# Side-chain swaps in a minibinder against a DUF4136 domain

The surface that this binder covers combines exposed hydrophobic side chains, accessible backbone groups and scattered charges, drawn from helices, strands and loops. It belongs to a DUF4136 domain-containing protein from a Rhodothermaceae bacterium. All structures and binding effects described here are inferred by computation, and none has been observed experimentally.

Target sequence: MKHLFCFLPLLLAGCVSTQNIPVEDRARTYDLDYDTVFDATVQMLAEQGFAITDAEKEEGIINTDYRAEDRIFSFISGPTRRKISALVSNAPDGTQILLNFDLQEFVDQSPGGGDGIYRSQALTPRVARRYYREFFDALEDYLPAE

Starting binder, 71 residues: SEEEEEEEDLREFKAEAERIYEENVSKIPGEEWREKLAGRYRLIQLLVDVDDADFYVDMLRRHAEYYLALQ

A model of the two together, with the target as the first chain:
């Protein structure tokens, strides 16, 4: 019964990464062709150190593995890591990219430490909007002028 | 000025961190967990610029909530 181990983790992973941030804060539409937006997104993610796990251009799907976040945060927060999912799609006024961030925080399970695990965290809307805005601002450096 | 606005914003984030800490610390089971929250709170009070202060305050809140749930 070796296949019983495999299907349960997929169901749990889908439930853990949900954020309640409205689409208008996680999406932008650019007056550029589909391939241009898709390729720029992949290029930016790779250059920022994300490992691309899926890049399905026909479906518009881009997924990364978790990337460790930069160091300033670790003296206050402990280690954090981020995984990015993007959906690129055609829209009436151009090409839309919709993002989803899964930001995880390393959390000790006892006060002495040494037993921590990564847990997905729900950002407040204010912090989430700033993180999405910063991502889109960086992406725009990879896009051609319209 | 932008410097005065950033200093006021940082002061407001530090005040919020203080409210979070004072509202929660006595409710957390276990001295060692209370000391972990206190350490993070003190580090937030040492911040010298506003960059990511909002994230650190949210982190303090998440950890307080996590420690409260360890009953």

Initially, the binder's second helix meets target Ile76, Ser77 and the loop from Asp108 to Pro111. Its third helix lies across target Glu105 and the stretch from Gln121 to Tyr131. Every swap is made in the binder, on the best design so far.

## 1. p.Arg40Phe

Binder Arg40, in the second helix, hydrogen-bonds to the backbone of target Ile76 and Ser77. The predicted effect of p.Arg40Phe is a sharp fall in affinity. The variant cannot be placed reliably on the target, probably because a phenyl ring has no donor to offer those backbone carbonyls.

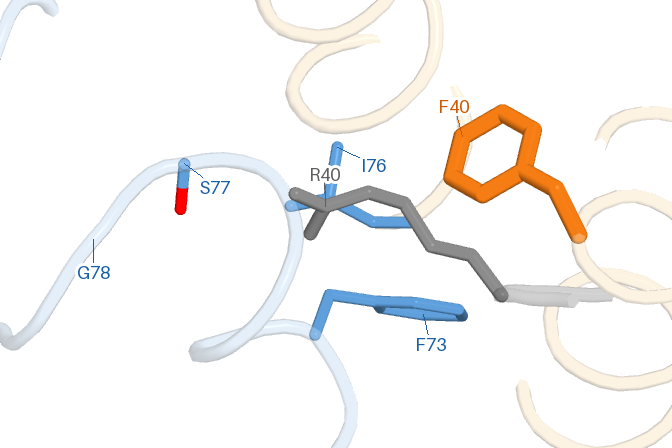
The p.Arg40Phe swap beside target Phe73, Ile76, Ser77 and Gly78, with the old side chain gray, the new one orange and target residues blue. Each close-up shows one of several predicted models, with close polar atoms joined by dashes; the text follows the consensus of the predictions, so the two can differ.

## 2. p.Lys36Asn + p.Phe55Ile

Binder Lys36, in the second helix, forms a salt bridge with target Asp108 and touches Pro111. Binder Phe55, in the third, rests against target Leu103, Leu123, Val127 and Tyr131. Given both swaps, the binder will likely bind far worse. No dependable binding mode emerges, and the loss of the charge cannot be separated here from that of the ring.

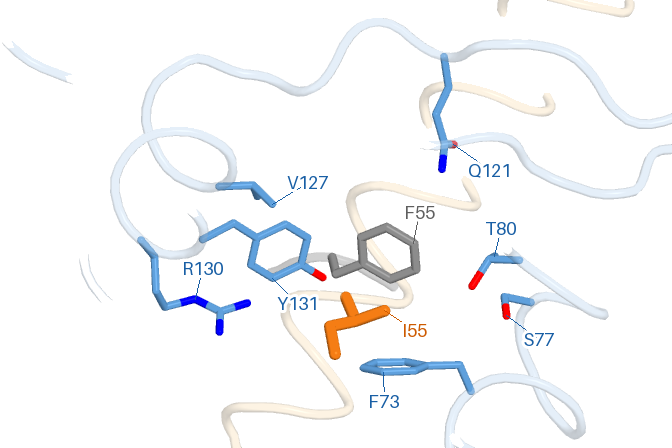
The p.Phe55Ile swap, laid onto the earlier pose, near target Phe73, Val127 and Tyr131.

## 3. p.Tyr66Arg

Binder Tyr66, late in the third helix, leans on target Val107. Against the best design so far, p.Tyr66Arg is predicted to leave a much poorer binder. Its position on the target becomes uncertain, so no new contacts are available to explain why this design tolerates the swap so badly.

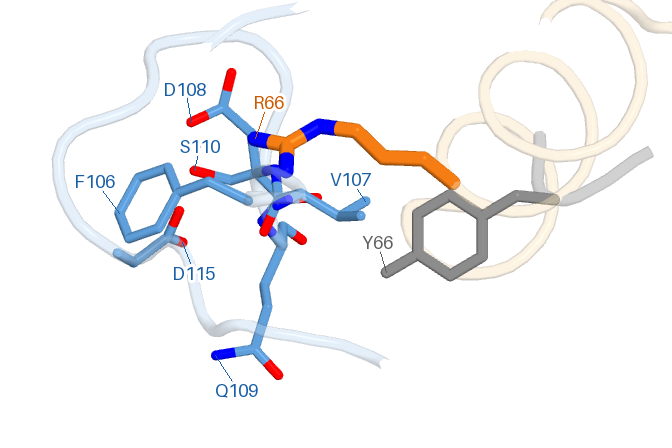
The p.Tyr66Arg swap, laid onto the earlier pose, near target Val107, Asp108 and Gln109.

## 4. p.Trp33Met

Binder Trp33, in the second helix, covers target Gln109, Ser110 and Pro111. The p.Trp33Met variant is computed to perform far worse than the best design so far, and its placement is unresolved. Proline and peptide groups stack well on a broad indole, which a narrow, flexible methionine presumably cannot replace.

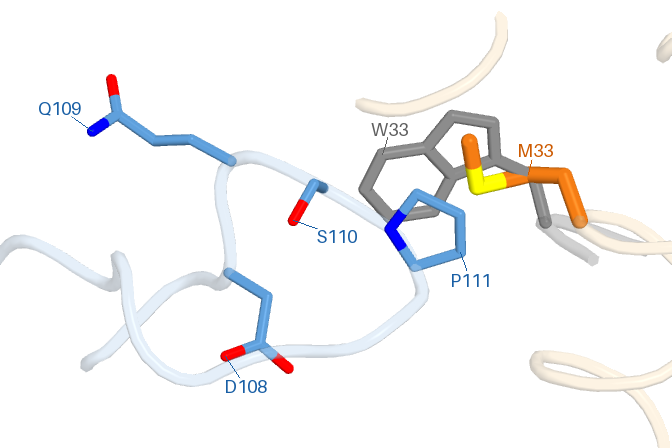
The p.Trp33Met swap, laid onto the earlier pose, beside target Asp108 to Pro111.

## 5. p.Glu32Ile

The neighbouring binder residue, Glu32, also touches target Pro111. With p.Glu32Ile, predicted affinity is markedly down, and no trustworthy complex is obtained. The modest original contact hardly explains this, although a β-branched residue may suit the helix less well than glutamate.

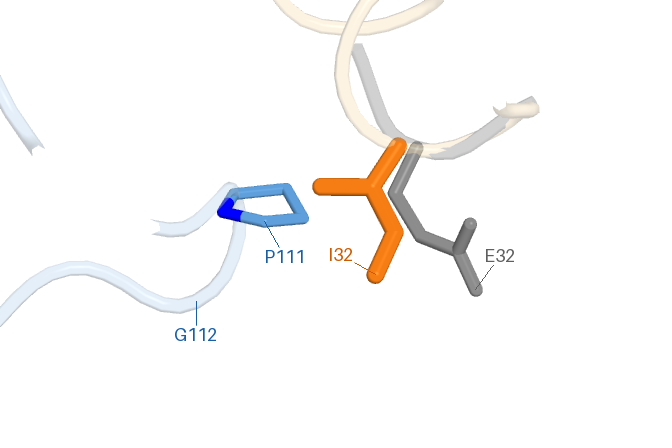
The p.Glu32Ile swap, laid onto the earlier pose, near target Pro111 and Gly112.

## 6. p.Leu47Ile

Binder Leu47, in the loop after the second helix, contacts target Ile76. Given p.Leu47Ile, modelled binding stays about level. Isoleucine keeps that contact and reaches target Phe73, while binder Tyr66 gains a hydrogen bond to the target's Asp108 backbone. Either aliphatic isomer seems to suit this hydrophobic patch, and the starting design is retained.

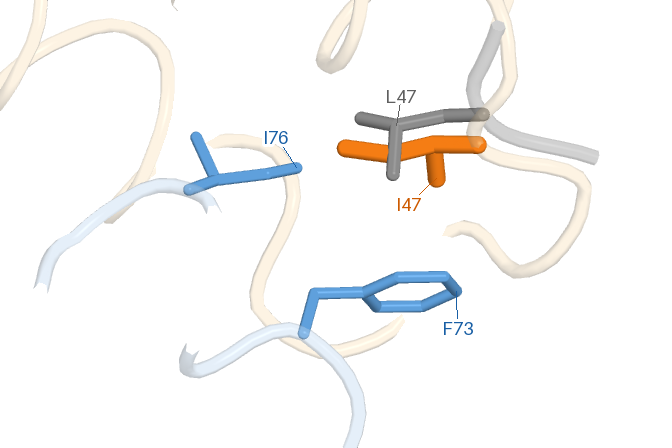
The p.Leu47Ile swap beside target Phe73 and Ile76.

## 7. p.Lys36Asn

Binder Lys36, which pairs with target Asp108 and lies against Pro111, is now swapped alone. In the prediction, p.Lys36Asn lowers affinity greatly and leaves the binder without a clear position. Short, neutral asparagine cannot form the salt bridge, which is the likely cause. This swap could account for the result of variant 2, leaving the effect of isoleucine at binder position 55 unknown.

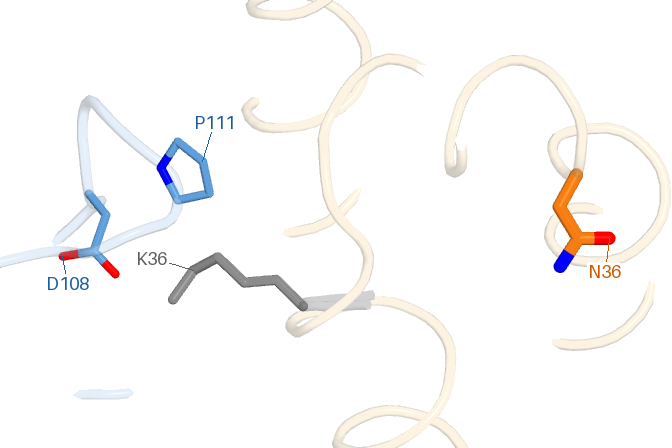
The p.Lys36Asn swap, laid onto the earlier pose, near target Asp108 and Pro111.

## 8. p.Arg62Asn

Binder Arg62, in the third helix, forms a salt bridge with target Glu105 and a hydrogen bond with Gln121. With p.Arg62Asn, the binder is expected to bind far better. Asparagine gives up the salt bridge but fits against target Gln121 and Ala122, hydrogen-bonding to the latter's backbone. Binder Asp58 gains contact with target Leu123 and a bond to the Thr124 backbone, and binder Trp33 reaches target Asp108, although binder Arg40 loses its bond to target Ser77. The compact amide may let the helix seat more closely. This variant becomes the best design so far.

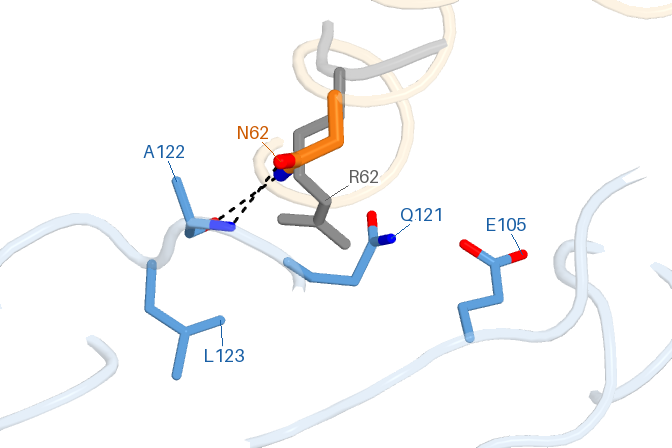
The p.Arg62Asn swap among target Glu105, Gln121, Ala122 and Leu123.

## 9. p.Glu32Met + p.Arg40Tyr

Binder Glu32 touches target Pro111, and binder Arg40 lies against target Ile76 and bonds to its backbone. Together, the swaps are predicted to leave a far poorer binder, with no reliable placement. Both positions have already proved sensitive, so either swap could be responsible.

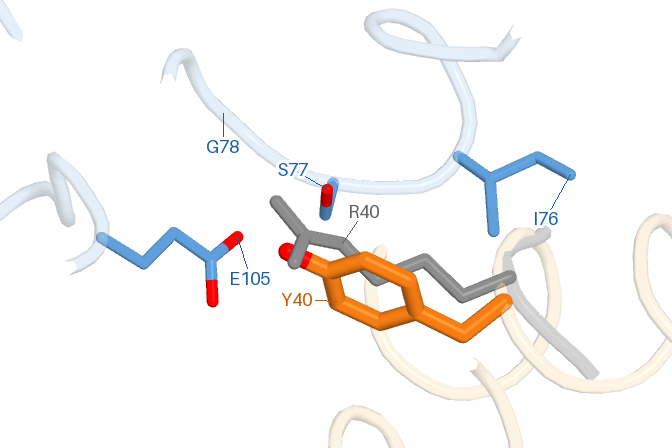
The p.Arg40Tyr swap, laid onto the earlier pose, near target Ile76, Ser77, Gly78 and Glu105.

## 10. p.Asp51Glu + p.Phe55Leu

Binder Asp51, in the loop before the third helix, holds target Arg130 through a salt bridge and a backbone hydrogen bond. Binder Phe55 sits among target Arg71, Leu103, Leu123 and Tyr131. This variant performs far worse than the best design so far in the modelling. Glu51 finds no lasting partner, Leu55 only grazes the pocket, and binder Leu47, Met59 and Asn62 also lose packing contacts. The interface appears to loosen broadly, though neither swap is isolated as the cause.

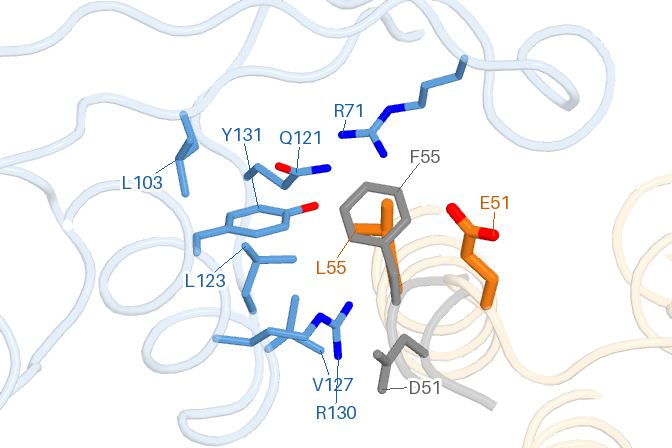
The p.Asp51Glu and p.Phe55Leu swaps near target Arg71, Leu103, Leu123, Arg130 and Tyr131.

## 11. p.Phe13Gln + p.Trp33Tyr

Binder Phe13, in the first helix, contacts target Arg126, while binder Trp33 spans the target loop from Asp108 to Pro111. With both swaps, predicted affinity falls steeply and the arrangement of the complex is uncertain. One swap removes an aromatic ring and the other shrinks one, so either might cost useful surface.

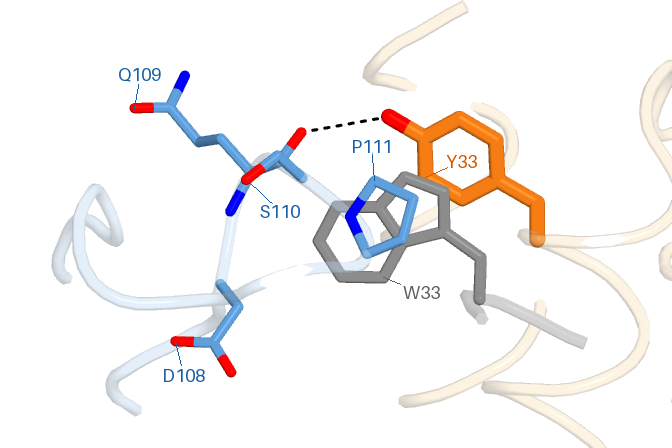
The p.Trp33Tyr swap beside target Asp108, Gln109, Ser110 and Pro111.

## 12. p.Asp52Glu + p.Tyr66Arg

Binder Asp52, in the loop before the third helix, touches target Phe73. Binder Tyr66 now contacts target Val107 and Arg119 and bonds to the Asp108 backbone. Given this pair of swaps, modelled binding rises. Glu52 forms salt bridges with target Arg71 and Arg130 and a hydrogen bond with Tyr131. Arg66 preserves the tyrosine's contacts, despite bringing a like charge near target Arg119, and binder Asn62 gains a hydrogen bond to target Gln121.

Glutamate's longer reach is a plausible benefit, but neither swap is tested alone on this design. Since p.Tyr66Arg fared badly in variant 3, its effect seems to depend on the surrounding sequence. Both swaps are carried forward.

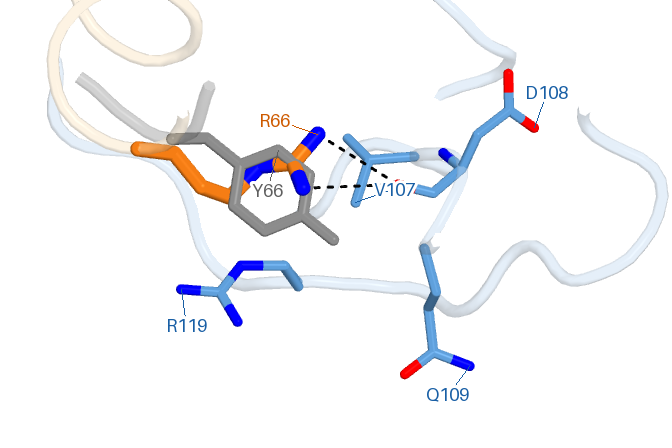
The p.Tyr66Arg swap among target Val107, Asp108, Gln109 and Arg119.

## 13. p.Phe55Tyr

Binder Phe55 is now enclosed by target Arg71, Thr80, Leu103, Leu123, Val127 and Tyr131. The computed effect of p.Phe55Tyr is a large loss of affinity. Tyrosine hydrogen-bonds to target Gln121 but leaves Thr80 and Leu103, and binder Tyr56 loses its bond to the target's Phe73 backbone. Accommodating the hydroxyl probably draws the ring out of its snug hydrophobic seat.

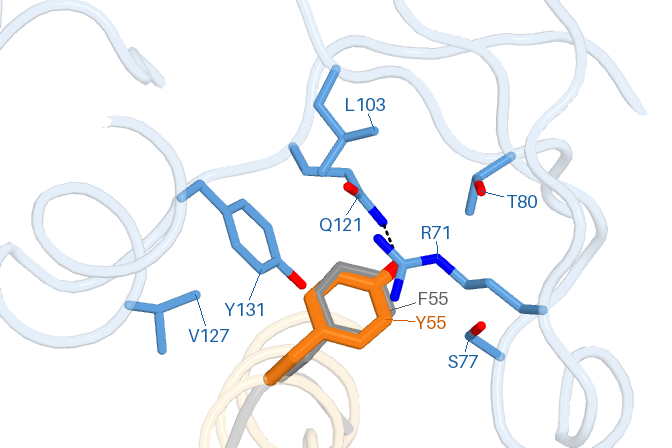
The p.Phe55Tyr swap among target Arg71, Thr80, Leu103, Gln121, Val127 and Tyr131.

## 14. p.Asn62Thr

Binder Asn62 hydrogen-bonds to target Gln121 and the Ala122 backbone. If given p.Asn62Thr, the binder will likely bind much worse. Threonine merely brushes target Gln121, and binder Arg66 loses its packing against target Arg119. Being small and polar is apparently insufficient here, where the reach and geometry of asparagine's amide seem to matter.

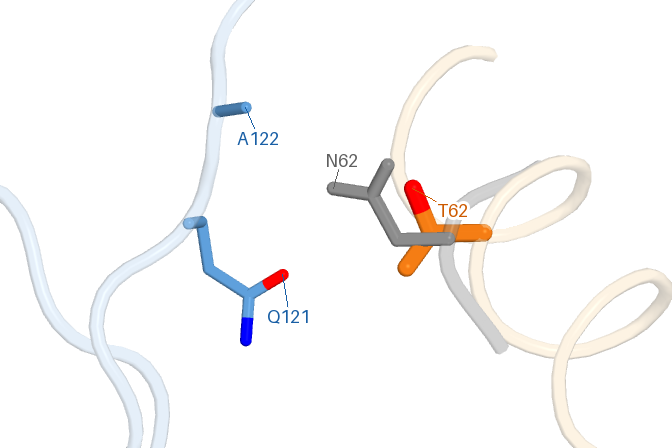
The p.Asn62Thr swap beside target Gln121 and Ala122.

## 15. p.His63Gln

Binder His63, in the third helix, hydrogen-bonds to target Glu105 and touches Val107. Against the best design so far, p.His63Gln is predicted to leave a better binder. Glutamine makes no persistent target contact. Binder Asp49 gains contact with target Phe73, but binder Phe55 leaves target Thr80 and binder Arg66 loses its bond to the target's Asp108 backbone. These contacts do not explain the improvement. The swap is carried forward.

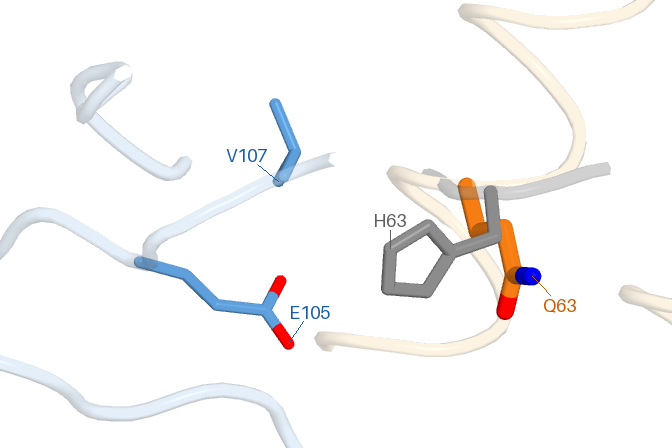
The p.His63Gln swap near target Glu105 and Val107.

## 16. p.Arg40Leu

Binder Arg40 now bonds to the target's Ile76 backbone and forms a salt bridge with Glu105. The p.Arg40Leu variant is expected to perform far worse than the best design so far, and it has no well-defined binding mode. Like phenylalanine, leucine can supply neither donor nor charge, which suggests that hydrophobic bulk is no substitute here.

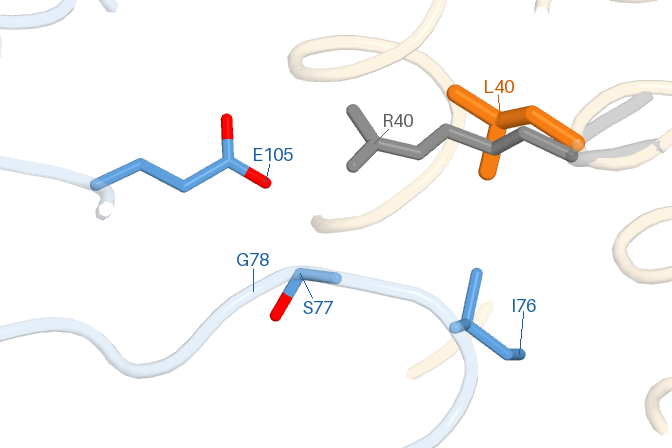
The p.Arg40Leu swap, laid onto the earlier pose, near target Ile76, Ser77, Gly78 and Glu105.

## 17. p.Leu47Gln + p.Asp58Trp

Binder Leu47 rests on target Phe73 and Ile76. Binder Asp58, in the third helix, touches target Leu123 and hydrogen-bonds to both the side chain and backbone of Thr124. With these swaps, computed affinity is sharply down and no credible placement is found. Glutamine brings polarity to a greasy patch, while tryptophan replaces a compact acceptor with a bulky ring, and either could be to blame.

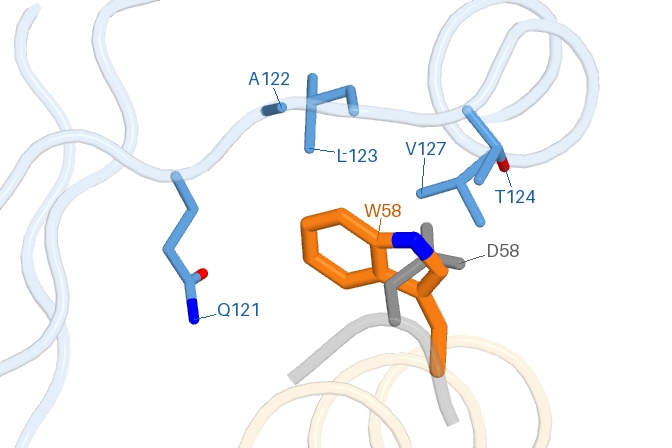
The p.Asp58Trp swap beside target Gln121 to Thr124 and Val127.

## 18. p.Ile44Phe

Binder Ile44, in the second helix, makes only glancing contact with target Ile76. Given p.Ile44Phe, predicted binding drops substantially. The ring does settle against target Ile76, and binder Arg66 gains a salt bridge with target Glu105. However, binder Arg40 loses its hydrogen bond to the target's Ile76 backbone, and binder Asp49 leaves target Phe73. The added bulk may displace interactions worth more than those it brings.

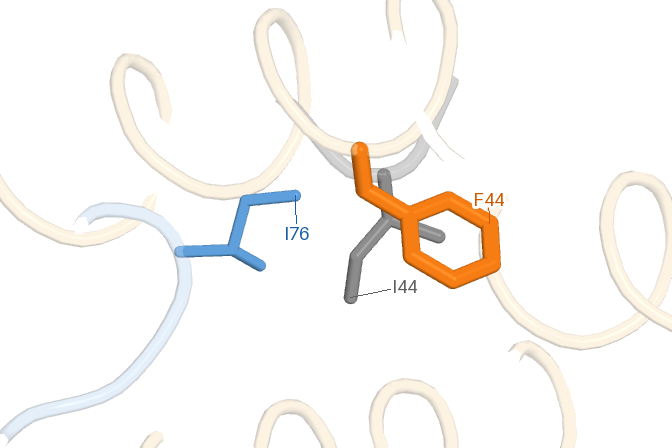
The p.Ile44Phe swap beside target Ile76.

## 19. p.Arg40Tyr + p.Leu47Tyr

Binder Arg40 links the target's Ile76 backbone and Glu105, while binder Leu47 covers target Phe73 and Ile76. The predicted effect of the two tyrosines is much weaker binding, with no convincing complex. This fits every other replacement of Arg40, although crowding at binder position 47 may contribute.

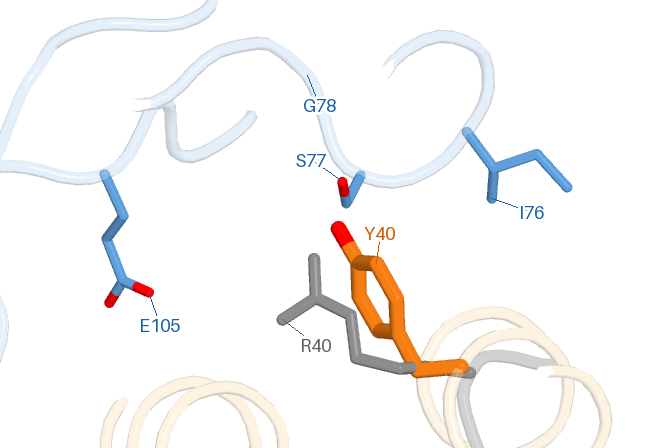
The p.Arg40Tyr swap near target Ile76, Ser77, Gly78 and Glu105.

## The final design and the target's preferences

The best design overall is variant 15, which carries p.Asp52Glu + p.Arg62Asn + p.His63Gln + p.Tyr66Arg. It is predicted to bind far better than the starting design, and its interface is modelled with confidence.

Final sequence: SEEEEEEEDLREFKAEAERIYEENVSKIPGEEWREKLAGRYRLIQLLVDVDEADFYVDMLRNQAERYLALQ

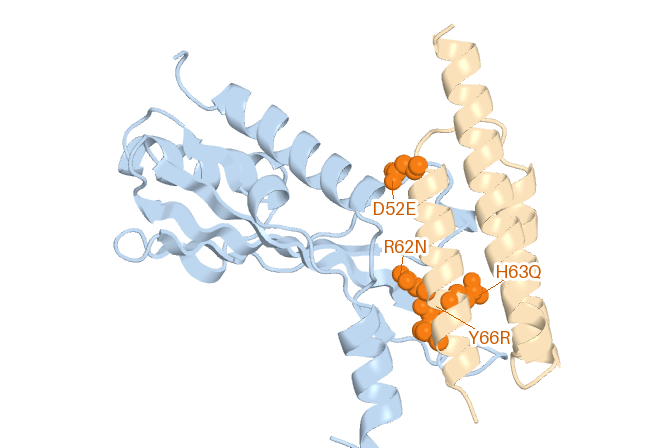
The final complex, with the target pale blue, the binder pale orange and side chains that differ from the start as orange spheres.

The predictions favor a hydrophobic centre with precisely placed polar groups around it. Binder position 55 is best served by phenylalanine, set among target Leu103, Leu123, Val127 and Tyr131. Target Phe73 and Ile76 accept leucine or isoleucine at binder position 47, with binder Leu43 and Tyr56 alongside. The target loop around Pro111 favors tryptophan at binder position 33, glutamate at 32 and lysine at 36, the last pairing with target Asp108.

Elsewhere, the models favor donors and acceptors that reach the target's backbone: binder Arg40 for target Ile76, binder Asn62 for target Ala122 and, on less direct evidence, binder Asp58 for target Thr124. Binder Glu52 and Asp54 complement the target's Arg71, Arg126 and Arg130. Glutamine is preferred to histidine at binder position 63 for unclear reasons, and arginine at 66 is supported only in combination with other swaps.

The changes to avoid, according to these predictions, are hydrophobic replacements for binder Arg40, loss of the charge at 36, smaller side chains at 33, isoleucine at 32, threonine at 62, a ring hydroxyl at 55 and aromatic bulk at 44. A new contact appears to be of little value when it unseats those already in place.